Redesigning a nanobody against a Dabb family protein

The target is a Dabb family protein from a Chloroflexia bacterium: MVIHTVFFRYRSTATPDQIDEVQSAIAGLVERVPGVGRFQAGGNVSPEAGSHGHGYDWGFVMTFPDLAARDAYIAHPDYSAAAALVEPVVEAAMVFDIGA

The starting binder is this nanobody, numbered sequentially along its chain: QVQLVESGGGLVQAGGSLRLSCAASGYTDNIIVMGWFRQAPGKEREGVAAMTIEYGTKLYADSVKGRFTISRDKGKNTVYLQMDSLKPEDTATYYCAAFGPGPGGIYRLQWGQGTQVTVSS

Every structure described here, and every verdict on whether a replacement strengthens binding, weakens it or leaves it alone, is computed rather than measured.

The first design makes the replacement G104Y in the binder's CDR3 loop, and it is predicted to be deleterious. Glycine has no side chain and allows unusual backbone turns, whereas tyrosine adds a large ring and restricts the loop. Neither version has a reliable placement on the target, so no particular contact can be blamed. The starting nanobody remains the incumbent, the best design so far and the one on which the next replacement is made.

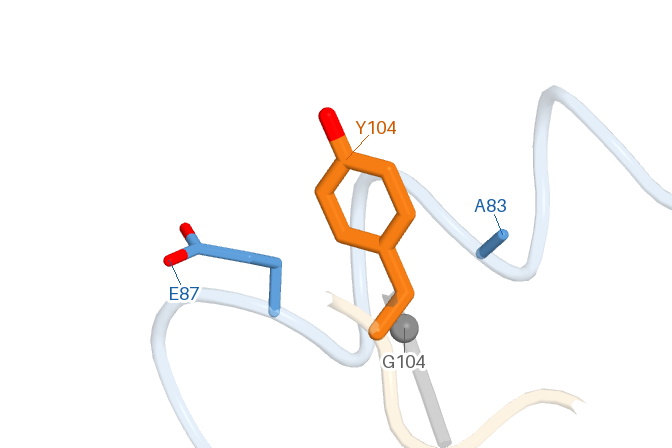
G104Y near target A83 and E87, with the old binder laid onto the new pose, the old residue in gray, the new one in orange and target residues in blue. Only one of the repeated predictions is pictured each time, with dashes for its possible hydrogen bonds; the description keeps to bonds found in a majority of the models.

With F99Y, also in CDR3, predicted affinity decreases. The replacement keeps the aromatic ring and adds a hydroxyl, a group that is costly to bury without a hydrogen-bonding partner. The binding geometry is too uncertain to tell whether that happens here, and the binder keeps F99.

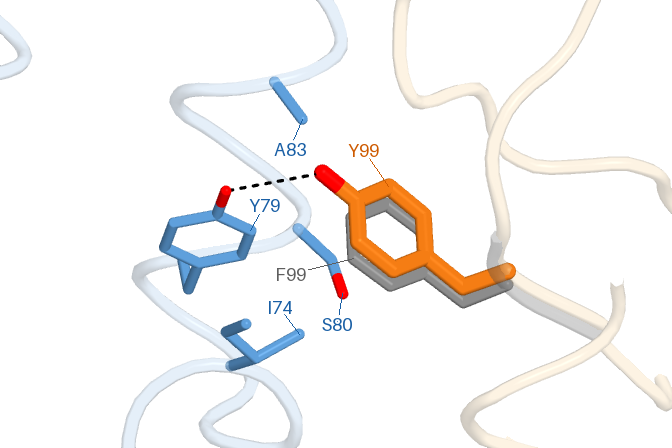
F99Y in the binder, with target I74, Y79, S80 and A83.

Y55P, in CDR2, is predicted to be deleterious. Proline removes the aromatic ring, takes away a backbone hydrogen-bond donor and constrains the loop. Any of these could matter, but with no dependable model of either complex they cannot be told apart. The incumbent stands.

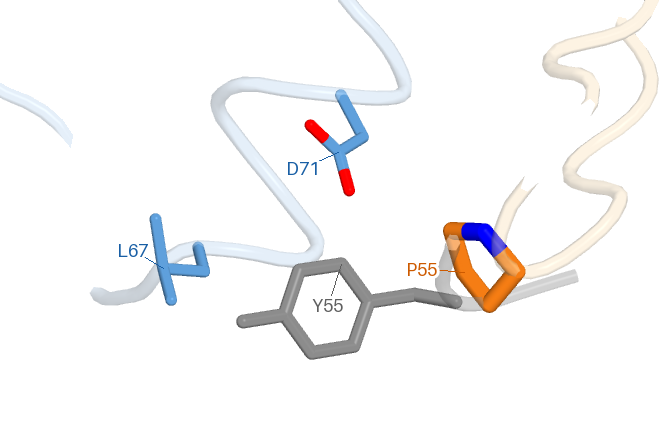
Y55P in the binder, with target L67 and D71.

The next design carries I106G in CDR3, and predicted affinity falls. A branched hydrophobic side chain disappears and the backbone gains freedom. Lost nonpolar surface or a floppier loop might be responsible, although the binder's position is unresolved both before and after. I106 stays.

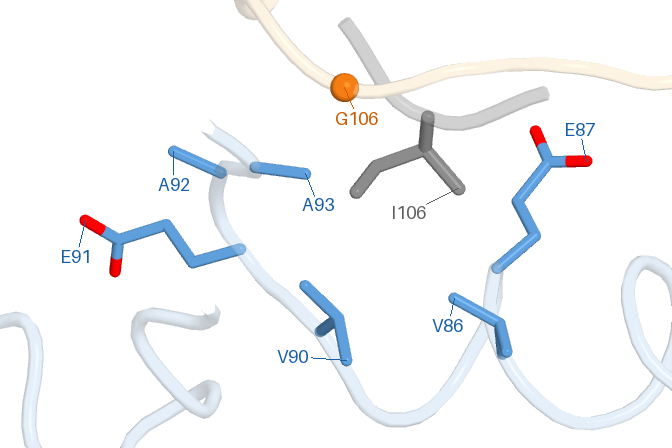
I106G in the binder, with target V86, E87, V90, E91, A92 and A93.

G104N is predicted to be neutral. This CDR3 position seems to tolerate a small polar amide better than it does tyrosine, but the nanobody still has no well-defined way of sitting on the target. The replacement is not carried forward.

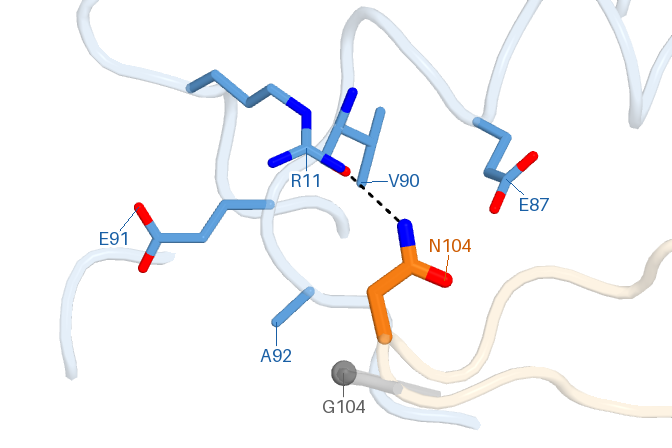
G104N in the binder, with target R11, E87, V90, E91 and A92.

One residue along, G105I lowers predicted affinity. Isoleucine branches close to the backbone and disfavors many of the turns open to glycine, so it may change the shape of CDR3. That is an inference from general chemistry, since neither modelled complex is trustworthy. The glycine is retained.

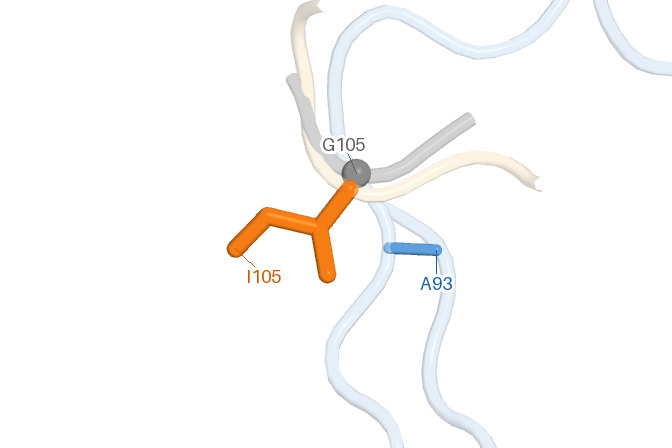
G105I in the binder, with target A93.

A50L, at the start of CDR2, is predicted to be deleterious. Leucine needs considerably more room than alanine's methyl group, but the uncertain structures do not reveal whether it crowds anything. The incumbent is unchanged.

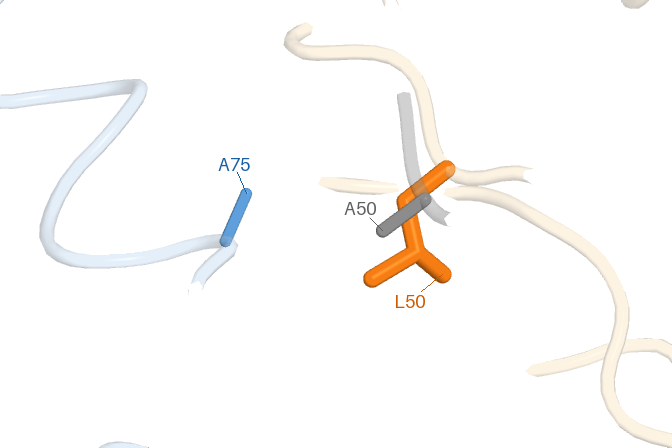
A50L in the binder, with target A75.

For T52S, also in CDR2, predicted affinity decreases. Serine keeps threonine's hydroxyl and drops its methyl group, which suggests that the methyl contributes to packing or loop shape. Neither version docks convincingly enough to check this, and T52 stays.

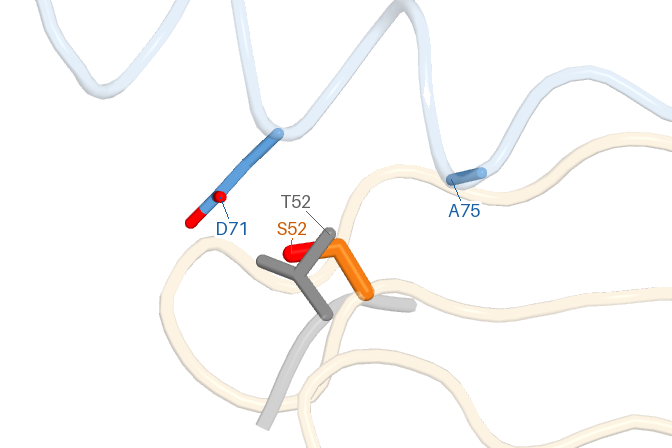
T52S in the binder, with target D71 and A75.

L109N, near the end of CDR3, is predicted to be beneficial. The leucine version has no settled position on the target, while the asparagine version does, with N109 making only light contact with S80 on a target helix. A polar amide plausibly suits the neighborhood of a serine hydroxyl better than leucine does, although so slight a contact hardly explains the gain alone. This design becomes the incumbent.

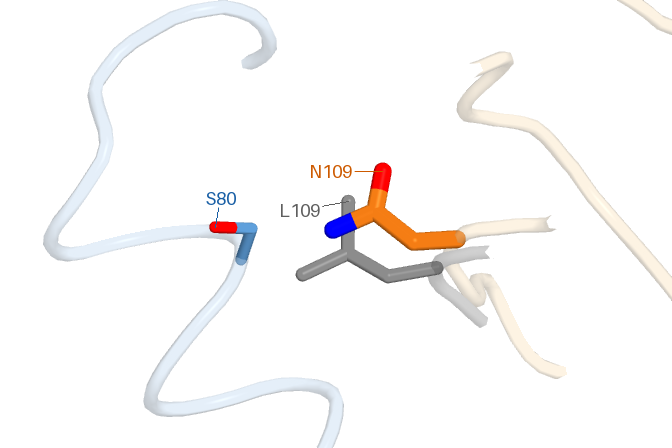
L109N in the binder, with target S80.

Adding G104S to this incumbent decreases predicted affinity. The binder's G104 forms a backbone-to-backbone hydrogen bond with A93 in a target strand, but with serine the whole complex becomes uncertain again. Serine has the backbone groups needed for the same bond, so the contacts leave the loss unexplained. The replacement is dropped.

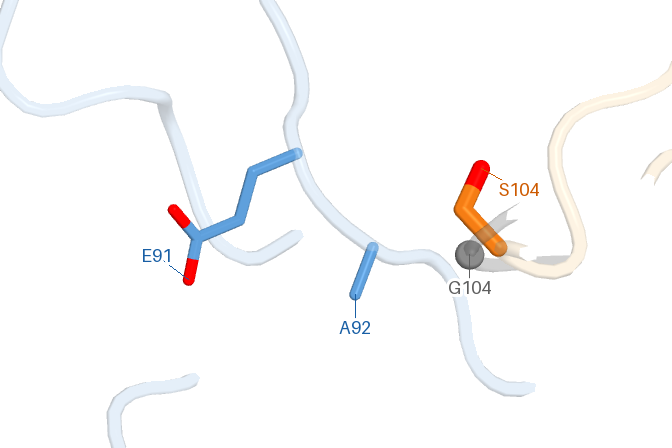
G104S in the binder, with target E91 and A92.

Back in CDR2, Y55H is predicted to be neutral. The tyrosine rests against L67, A68 and D71 on a target helix, whereas the histidine forms a hydrogen bond to D71. The polar interaction appears to make up for the broader contact it replaces without improving on it. The incumbent keeps Y55.

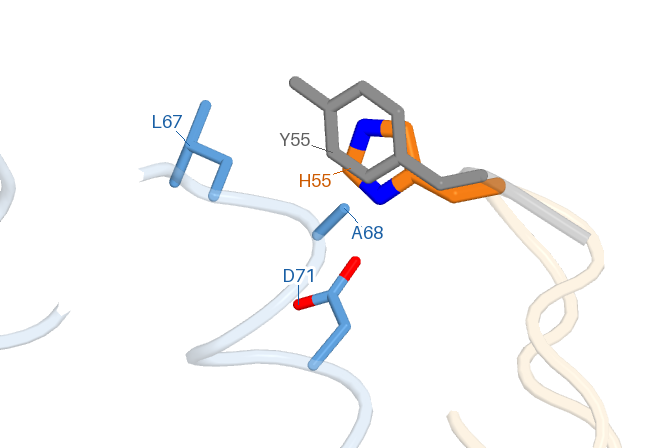
Y55H in the binder, with target L67, A68 and D71.

The CDR3 replacement Y107L is predicted to be deleterious. In the incumbent, Y107 lies against the target's I74 and Y79, and with leucine the binder can no longer be placed reliably. Leucine is hydrophobic too, so this patch probably favors something more specific to tyrosine, such as its reach, its flat ring or its hydroxyl. Y107 is retained.

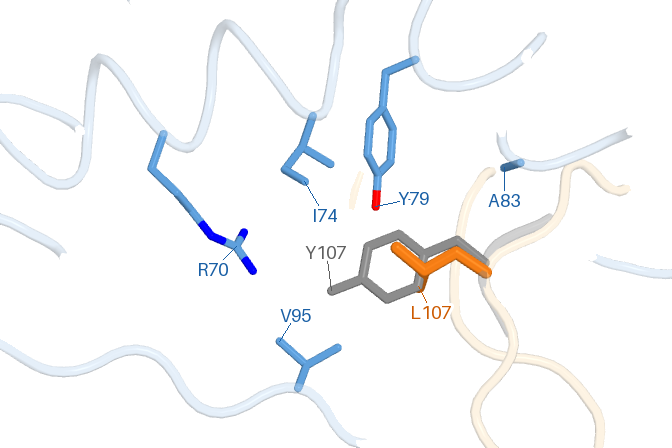
Y107L in the binder, with target R70, I74, Y79, A83 and V95.

With Y55T, predicted affinity is essentially unchanged. Like histidine, threonine trades the tyrosine's contacts with target L67, A68 and D71 for a hydrogen bond to D71. Elsewhere, the binder's Y107 loses its contact with target I74. Position 55 thus seems to accept either a ring lying on the helix or a polar partner for the aspartate, and proline, tried in the starting nanobody, offers neither an aromatic ring nor a donor. The incumbent stays as it is.

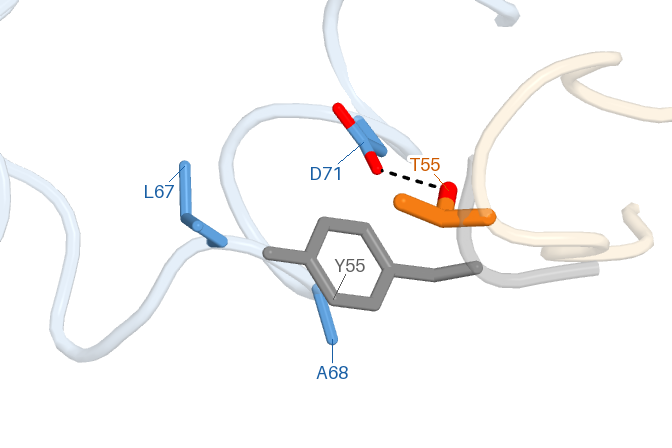
Y55T in the binder, with target L67, A68 and D71.

Next comes G104D, and predicted affinity increases sharply. The aspartate keeps glycine's backbone hydrogen bond with target A93, and the contacts that change belong to other residues. The binder's R108 gains a salt bridge with target E87, and I32 in CDR1 comes to rest against target I74. There are apparent costs too, as R108 now sits near the target's positively charged R11 and the binder's I106 loses contact with A93.

The aspartate may settle CDR3 into a more favorable arrangement. Since the similarly sized asparagine is predicted to be neutral, and serine and tyrosine deleterious, negative charge is a likelier cause than simply replacing glycine. The comparison is imperfect, because asparagine and tyrosine were tried without L109N, and D104 shows no salt bridge of its own. The incumbent now carries L109N and G104D.

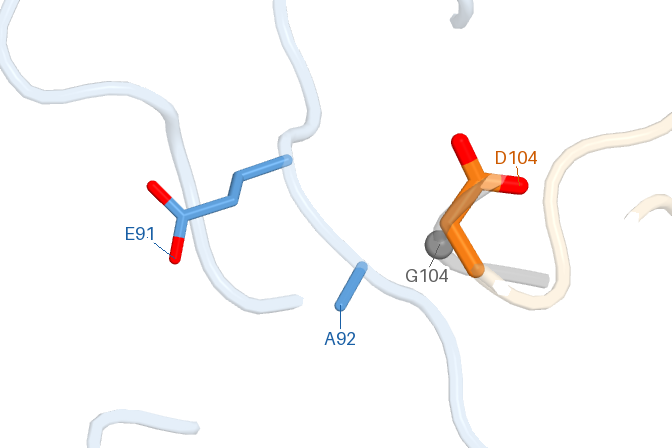
G104D in the binder, with target E91 and A92.

E54S, in CDR2, is predicted to be deleterious. Both the glutamate and the serine only graze target D71. Removing a negative charge near an aspartate might be expected to help, and these contacts do not account for the opposite result. E54 stays.

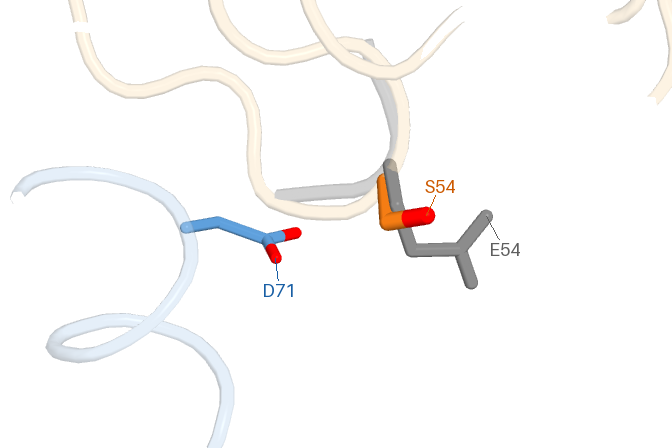
E54S in the binder, with target D71.

In CDR1, M34L leaves predicted affinity about the same. Neither residue makes a consistent contact with the target, and exchanging one hydrophobic side chain for another of similar size probably disturbs little within the nanobody. The incumbent keeps its methionine.

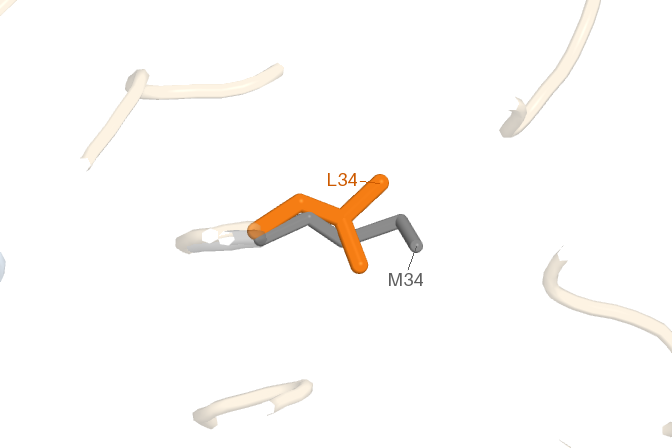
M34L in the binder, with no target residue close enough to be drawn.

F99I, in CDR3, is predicted to be strongly beneficial. Isoleucine touches the same target residues as phenylalanine, namely I74, Y79 and S80. Around it, the binder's framework residue F37 gains contacts with target P77 and S80, while I106 shifts from target E87 to E91. A plausible reading is that the more compact side chain still covers the patch while letting the body of the nanobody fit more closely. That would agree with the predicted loss for the larger, more polar tyrosine in the starting nanobody. This design becomes the incumbent.

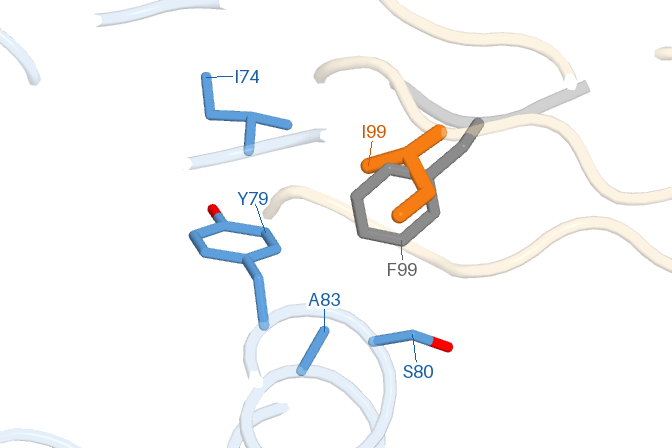
F99I in the binder, with target I74, Y79, S80 and A83.

The best design overall combines L109N, G104D and F99I: QVQLVESGGGLVQAGGSLRLSCAASGYTDNIIVMGWFRQAPGKEREGVAAMTIEYGTKLYADSVKGRFTISRDKGKNTVYLQMDSLKPEDTATYYCAAIGPGPDGIYRNQWGQGTQVTVSS

Its predicted binding is far better than that of the starting nanobody, and its interface is modelled with confidence.

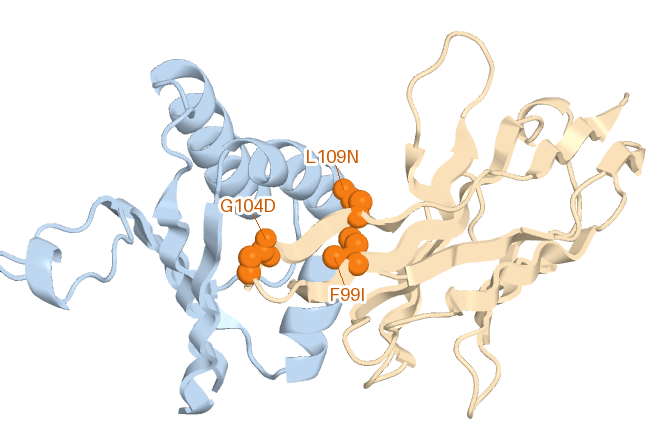
The whole final complex, with the target in pale blue, the binder in pale orange and the side chains changed by F99I, G104D and L109N as orange spheres.

The predictions favor a binder that covers the target's helical patch around I74 and Y79 with well-fitted hydrophobic side chains. That means a compact, branched residue at binder position 99 and a tyrosine at 107, which also reaches target V95. The binder's I32, V33 and L59 extend this coverage across target I74 and A75, and F37 meets P77 and S80, although these binder positions were never varied. In CDR2, T52 and Y55 lie against target D71, and position 55 does about as well with histidine or threonine as a hydrogen-bonding partner.

In the rest of CDR3, the predictions favor aspartate at 104, with its backbone bonded to target A93, and a hydrophobic I106 against target V90, E91 and A92. The binder's R108 supplies a positive partner for target E87. Position 109 favors asparagine over leucine, and in the final model it hydrogen-bonds to both the side chain and the backbone of target S80.

The replacements to avoid, by prediction, are leucine at binder position 107 and serine at 54 or 104. Tyrosine at 99 or 104, proline at 55, glycine at 106, isoleucine at 105, leucine at 50 and serine at 52 are also disfavored, though they were tried only in a nanobody whose placement on the target was uncertain.